The target was a pentapeptide repeat-containing protein from Streptomyces.

Target sequence: MVGAHTCRSNLTGASLVRANFDDASLRDARLDEANLVKASLCDVDASGASWRGTQIMGASLLDVDLRGADLTNAVVKENSFKVRVDANTIFNGFSGTIFGPIEVVSENGTQEVGGDDLERFIQRQGGNIRVLPRGEAR

Starting antibody Fv, with VH and VL each numbered sequentially: VH: QVHLQQSGAELMKPGASVKISCKATGYTLDYGYFEWVKQRPGHGLEWLGEIDRFDGGTHYNEKFKGKATFTTDTSSNTAYMQLSSLTSEDSAVYYCSRYFGALFEFYWGQGTSVTVSS VL: DIVMTQATPSIPVTPGESVSISCRSNKSRQERKLKRQLYWFLQRPGQSPRLLIFRGSDRFSGVPDRFSGSGSGTAFTLRISRVEAADVGIYFCLQKSPNSATFGAGTKLELK

All structures and binding changes described here came from computational prediction, and none was measured.

## Candidate 1: VL Arg32Lys

For the VL Arg32Lys variant, predicted affinity for the target stayed level with that of the working design, at this point the starting antibody. In CDR-L1, Arg32 had lain against Asp23 in a target loop and formed a salt bridge with it. Lysine kept the positive charge, but with its shorter reach and lack of a broad guanidinium group it only grazed Asp23. Since the loss cost nothing evident, this salt bridge was probably dispensable. The working design kept arginine.

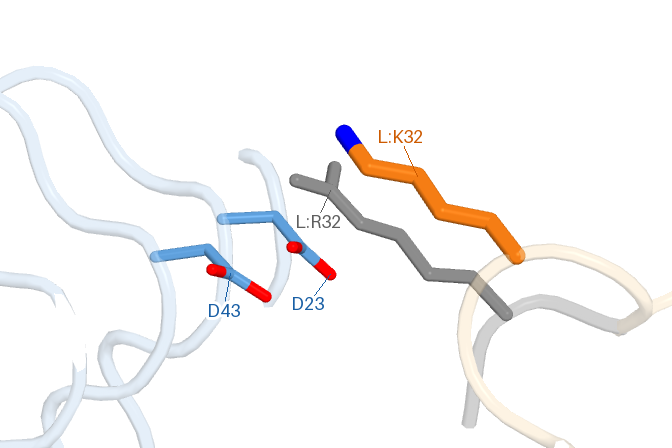
VL Arg32Lys beside target Asp23 and Asp43, with the old side chain in gray, the new one in orange and the target's residues in blue. Each close-up shows one of several predicted models, with close polar atoms joined by dashes; the description keeps to bonds found in a majority of the models.

## Candidate 2: VH Asp30Tyr

The VH Asp30Tyr variant's computed affinity was seemingly the same as the working design's. Asp30, in CDR-H1, had a mixed environment: it paired with target Lys77 but also sat near the like charge of target Glu78. Tyrosine removed both the attraction and the repulsion, rested against Lys77, and preserved a backbone hydrogen bond to Glu78. Elsewhere, VH Phe104, VL Arg36 and VL Arg55 picked up packing against target Cys42, Asp22 and Leu62, respectively. The gains and losses may have cancelled, and the mutation was not kept.

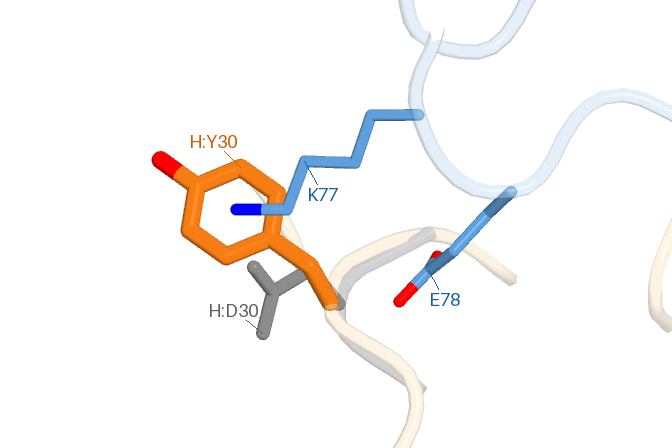
VH Asp30Tyr with target Lys77 and Glu78.

## Candidate 3: VH Leu29Met/Asp52His

Following VH Leu29Met/Asp52His, the antibody was predicted to bind far more weakly than the working design. Leu29 in CDR-H1 had nestled against target Glu78 and Phe99, while Asp52 in CDR-H2 had formed salt bridges with target Arg18 and Lys38. The variant could not be placed reliably on the target, so its new contacts were unknown.

Methionine is a fairly conservative replacement for leucine, whereas histidine removes a negative charge that faced a basic patch. That made Asp52His the likelier cause on chemical grounds, although the two effects could not be separated. Both mutations were dropped.

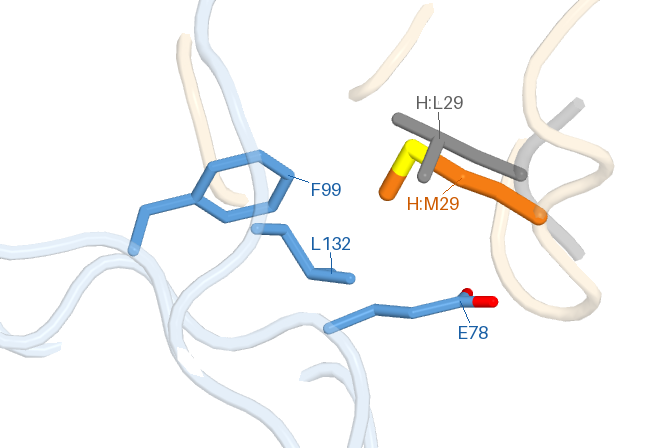
VH Leu29Met with target Glu78, Phe99 and Leu132.

## Candidate 4: VH Asp55Ser/VL Arg55Lys

The VH Asp55Ser/VL Arg55Lys substitutions sharply reduced modelled affinity for the target. VH Asp55 in CDR-H2 had been paired with target Arg18, and VL Arg55 in CDR-L2 with target Asp63. Again, no trustworthy binding arrangement emerged. Serine cannot form a salt bridge, and lysine offers fewer hydrogen-bonding geometries than arginine, so the variant may have weakened charge pairs on both chains at once. Either mutation could also have been mainly responsible, and neither was adopted.

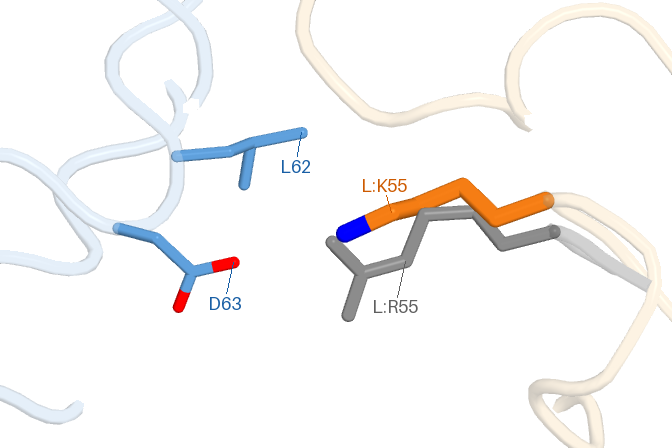
VL Arg55Lys with target Leu62 and Asp63.

## Candidate 5: VH Tyr27Trp

Given VH Tyr27Trp, the variant was expected to roughly equal the working design in binding. Tyr27 in CDR-H1 had leaned on Leu132 and Pro133 near the target's C-terminus. The larger indole left Leu132 and spread across target Phe99, Pro133, Arg134 and Gly135. Meanwhile VH Leu29 lost its contact with Phe99, so the tryptophan may partly have taken over a neighbor's job. Further packing appeared, including VL Arg50 against target Arg138, but the broader contact brought no clear benefit. Tyrosine stayed.

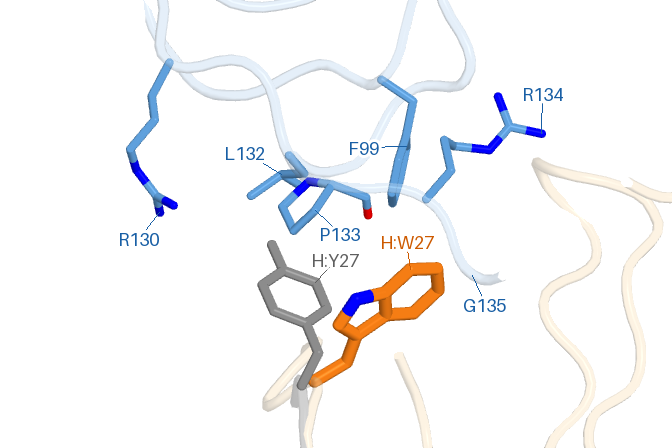
VH Tyr27Trp with target Phe99 and the stretch from Leu132 to Gly135.

## Candidate 6: VH Tyr31Phe

For the VH Tyr31Phe variant, predicted affinity rose relative to the working design. This CDR-H1 ring sat among target Lys38, Met57, Gly58, Lys77 and Glu78, with a backbone hydrogen bond to Glu78. Phenylalanine retained all of these interactions. The only shift elsewhere was that VH Tyr27 traded target Leu132 for Arg134.

The contacts alone therefore did not explain the gain. One plausible reading is that the site, lined by methionine, glycine and the hydrocarbon stems of charged residues, offered the tyrosine hydroxyl no good partner. Taking such a group out of water costs energy, and phenylalanine would avoid that cost. Phe31 entered the working design.

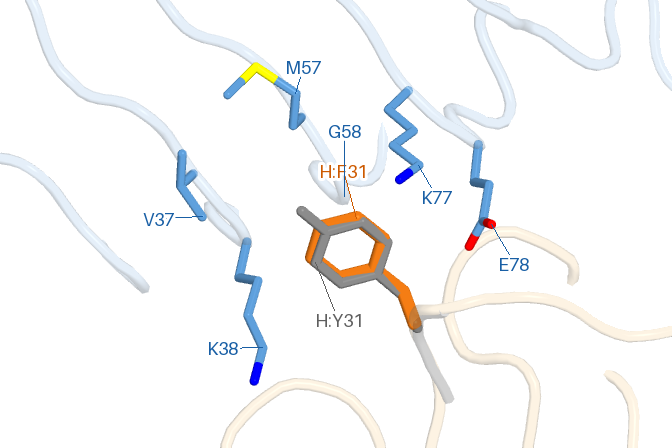
VH Tyr31Phe among target Lys38, Met57, Gly58, Lys77 and Glu78.

## Candidate 7: VH Phe104Tyr

The computed affinity of the VH Phe104Tyr variant appeared to match that of the updated working design. Both rings, projecting from CDR-H3, lay against Leu62 on a target strand. VH Tyr27 lost its contact with target Arg134, and VH Asp55 lost a salt bridge it had by then formed with target Lys38, without an evident net penalty. Unlike VH position 31, this site seemed indifferent to a hydroxyl, perhaps because the ring's tip could still reach water. Phe104 was retained.

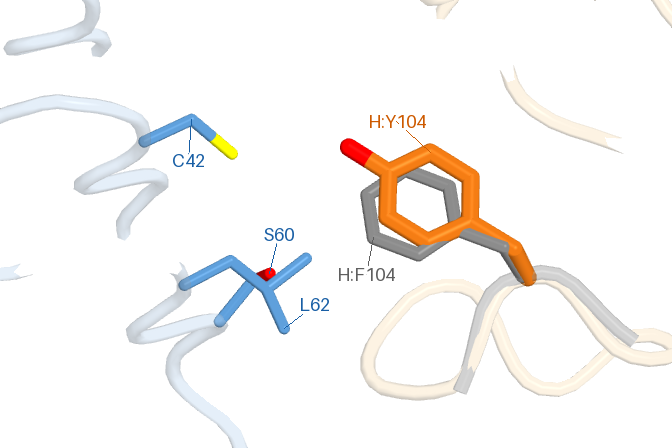
VH Phe104Tyr with target Cys42, Ser60 and Leu62.

## Candidate 8: VH Gly57Glu/VL Lys33Gln

Following VH Gly57Glu/VL Lys33Gln, the antibody was predicted to bind more strongly than the working design. Gly57 in CDR-H2 had made no consistent contact with the target. Glutamate reached out to lie along target Arg18 and formed salt bridges with both Arg18 and Lys38, although VH Tyr33 gave up a hydrogen bond to Arg18. In CDR-L1, Lys33 had only brushed target Asn20, whereas the neutral glutamine settled against target Val2.

Adding an acid opposite a basic patch offered the most obvious explanation, but the glutamine's new packing could also have helped, and neither mutation was tested alone. Both were carried forward alongside VH Phe31.

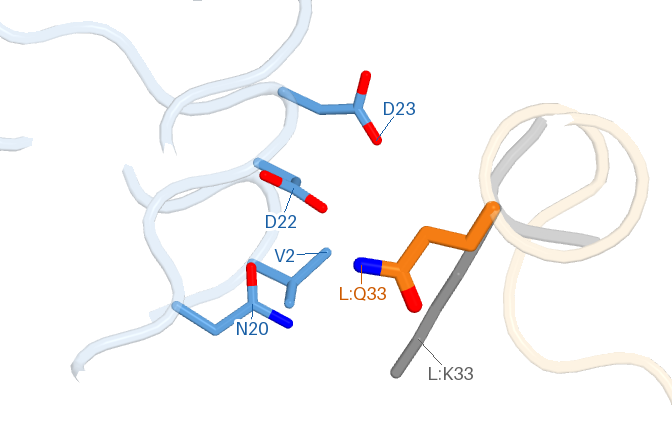
VL Lys33Gln with target Val2, Asn20, Asp22 and Asp23.

## Candidate 9: VL Arg32Lys

The VL Arg32Lys substitution, made this time in the new working design, was essentially neutral for modelled affinity. Here Arg32 formed salt bridges with both Asp23 and Asp43 of the target. Lysine still rested on Asp23 but made neither bridge, while VH Tyr33 regained its hydrogen bond to target Arg18. Together with candidate 1, this suggested that precise pairing mattered little at this position, and that a positive charge near the acidic patch might be enough. Arginine remained.

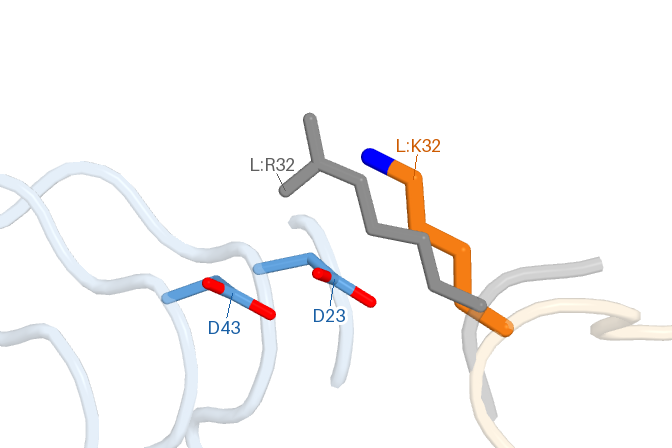
VL Arg32Lys with target Asp23 and Asp43.

## Candidate 10: VH Arg53Tyr/Phe54Tyr

Given VH Arg53Tyr/Phe54Tyr, the variant was expected to fall short of the working design in binding. Neither arginine nor tyrosine at position 53 made lasting contact with the target. Phe54 had lightly touched target Val37 and Lys38, and Tyr54 sat more firmly on Val37.

The losses appeared further along CDR-H2. VH Asp55 and Glu57 both lost their salt bridges to target Lys38, and Glu57 no longer lay along target Arg18, though VH Tyr33 recovered its hydrogen bond to that arginine. The mutations may have shifted the loop that presented these acids. Neither was kept.

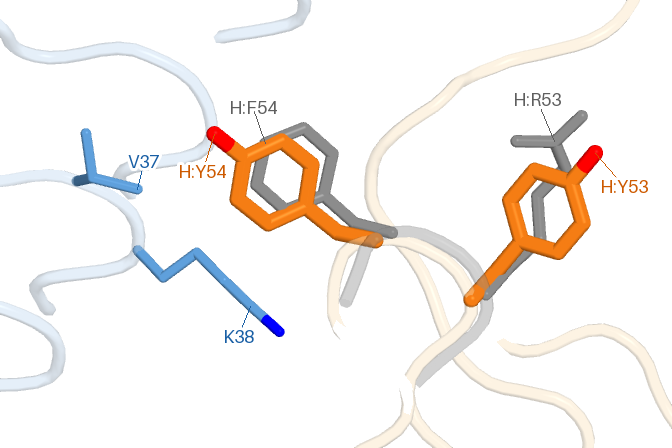
VH Arg53Tyr/Phe54Tyr with target Val37 and Lys38.

## Candidate 11: VH Phe54Tyr/Phe104Tyr

For the VH Phe54Tyr/Phe104Tyr variant, predicted affinity stayed about level with the working design's. Tyr54 lost the faint contacts that phenylalanine had made with target Val37 and Lys38, while Tyr104 preserved the packing against target Leu62. Because Phe104Tyr had been neutral by itself in candidate 7, Phe54Tyr was probably harmless too. By inference, the decline in candidate 10 came from Arg53Tyr or from the two adjacent tyrosines together. The working design was unchanged.

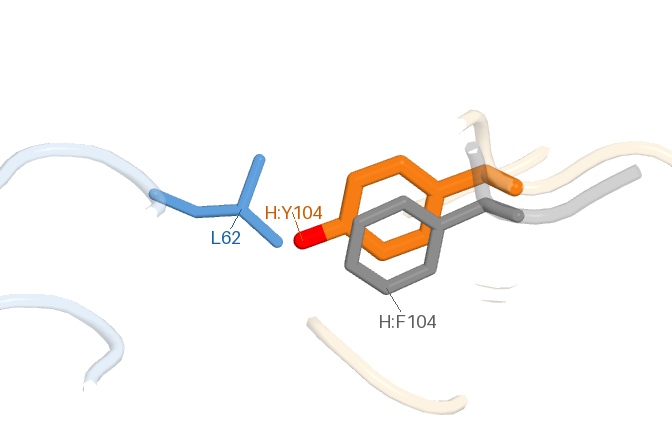
VH Phe104Tyr with target Leu62.

## Candidate 12: VH Asp52Tyr/VL Arg32Ile

The VH Asp52Tyr/VL Arg32Ile variant's computed affinity was seemingly far lower than the working design's. Tyr52 still touched target Lys38 but could not replace the aspartate's salt bridge. Ile32 abandoned target Asp23 and Asp43 and lay against target Val2 instead. VH Glu57 also lost its packing on target Arg18, and hydrogen bonds gained from VH Tyr33 to Arg18 and from the VH Ala102 backbone to target Ser80 evidently did not compensate.

Each mutation removed a charge that had complemented the target, so both could have contributed. As in candidate 3, a large predicted drop accompanied loss of the acid at VH position 52, though again with a second mutation present. Both were discarded.

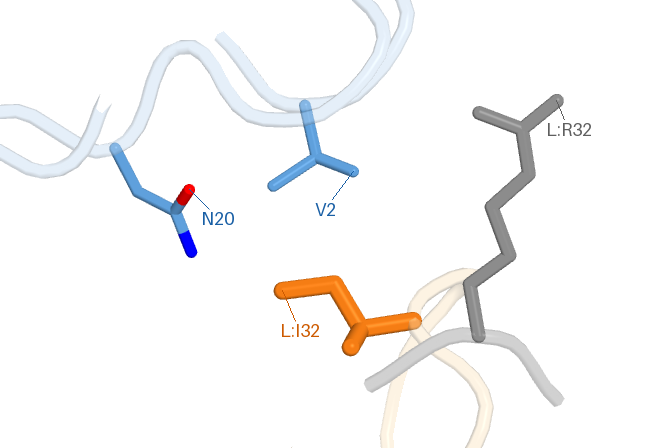
VL Arg32Ile with target Val2 and Asn20, the old binder being overlaid on the new pose.

## Candidate 13: VH Phe31Tyr

Following VH Phe31Tyr, the antibody was predicted to bind more weakly than the working design. The restored tyrosine touched the same target residues as phenylalanine and kept the backbone hydrogen bond to Glu78. VH Tyr107 gained packing on target Gly135, while VH Glu57 lost its salt bridge to target Lys38, a residue that also bordered the ring.

This reversal of candidate 6 showed the same preference in a second sequence background. It supported the idea that the hydroxyl was poorly accommodated, whether through burial or by disturbing Lys38. Phe31 stayed.

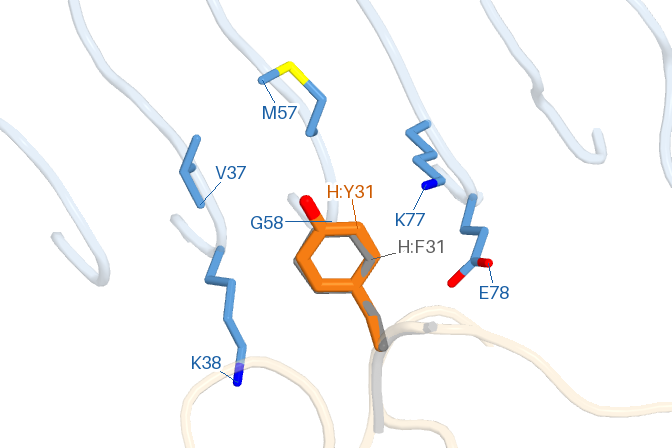
VH Phe31Tyr among target Lys38, Met57, Gly58, Lys77 and Glu78.

## Candidate 14: VH Asp52Glu

The VH Asp52Glu substitution had no clear effect on modelled affinity. Glutamate, longer by a methylene group, formed the same salt bridge with target Lys38 as aspartate had, and the flexible lysine presumably absorbed the difference in reach. Set beside the histidine and tyrosine variants, this suggested that negative charge mattered more here than exact length. The working design kept Asp52.

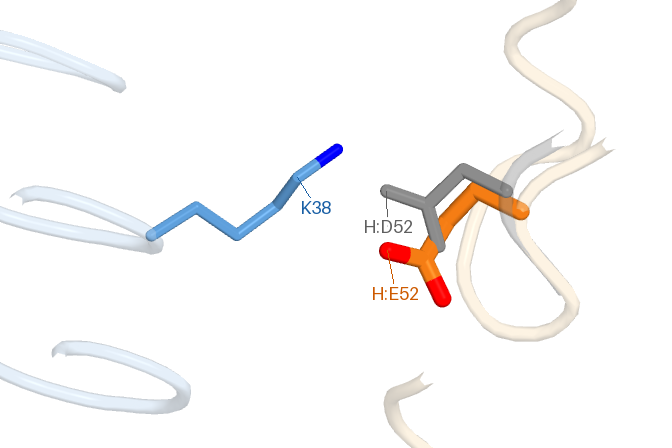
VH Asp52Glu with target Lys38.

## Candidate 15: VH Phe31Trp/Tyr33Asp

Given VH Phe31Trp/Tyr33Asp, the variant was expected to fall far short of the working design in binding. Trp31 kept the phenylalanine's contacts and extended to target Val37. Also in CDR-H1, Asp33 formed a salt bridge with target Lys38, which Tyr33 had only skimmed. However, VH Asp55 and Glu57 both lost their bridges to that lysine. A backbone hydrogen bond from VH Ala102 to target Ser80 and packing of VL Arg36 on target Asp22 appeared as well.

The new aspartate may have competed with the existing acids for Lys38, or the bulky indole may have crowded the site. This candidate could not distinguish those explanations, and neither mutation was kept.

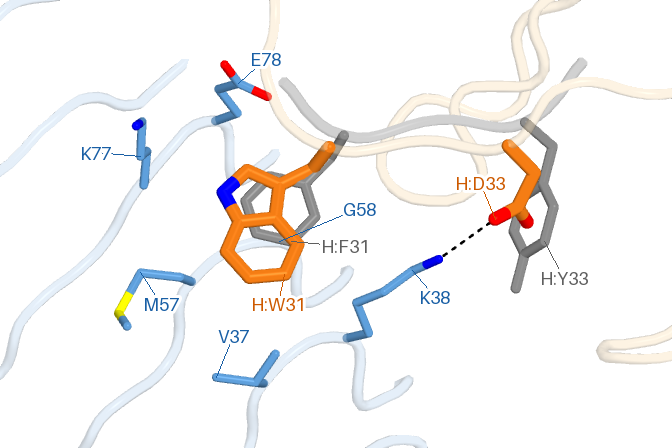
VH Phe31Trp/Tyr33Asp with target Val37, Lys38, Met57, Gly58, Lys77 and Glu78.

## The final design and what the target favored

The best design overall was candidate 8, carrying VH Tyr31Phe/Gly57Glu and VL Lys33Gln. Its predicted binding was far better than the starting antibody's, although the modelled interface was only moderately certain.

Final sequence: VH: QVHLQQSGAELMKPGASVKISCKATGYTLDFGYFEWVKQRPGHGLEWLGEIDRFDGETHYNEKFKGKATFTTDTSSNTAYMQLSSLTSEDSAVYYCSRYFGALFEFYWGQGTSVTVSS VL: DIVMTQATPSIPVTPGESVSISCRSNKSRQERQLKRQLYWFLQRPGQSPRLLIFRGSDRFSGVPDRFSGSGSGTAFTLRISRVEAADVGIYFCLQKSPNSATFGAGTKLELK

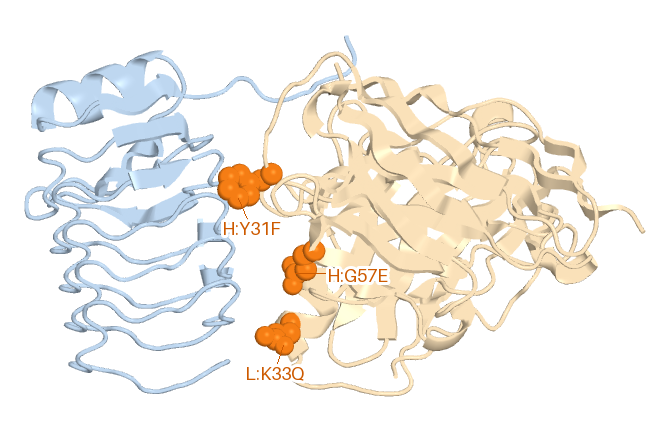
The final complex, with the target in pale blue, the binder in pale orange and the side chains that differ from the start as orange spheres.

The predictions favored an aromatic ring without a hydroxyl at VH position 31, seated among target Lys38, Met57, Gly58, Lys77 and Glu78. Phenylalanine over tyrosine was the best-isolated preference. Next to this site, the target's basic Arg18 and Lys38 were best matched by acids in CDR-H2: aspartate or glutamate at VH 52, Asp55 and Glu57. The evidence for needing those charges came from paired mutations, as did the support for VL Gln33 against target Val2.

The target's acidic side was met by VL arginines, with Arg32 and Arg36 at the patch formed by Asp22, Asp23 and Asp43, and Arg55 at Asp63. Lysine served equally well at VL 32, and Arg36 was never varied. VH Leu29 and Leu103 covered target Phe99. Other positions were permissive, accepting tyrosine or tryptophan at VH 27, aspartate or tyrosine at VH 30, and phenylalanine or tyrosine at VH 104 and probably VH 54.

The predictions argued against removing complementary charges, placing tyrosines at both VH 53 and 54, and combining a larger ring at VH 31 with another acid at VH 33. They favored a plain phenyl ring beside an intact set of acids around target Lys38, and gave no reward for extra bulk or wider contact alone.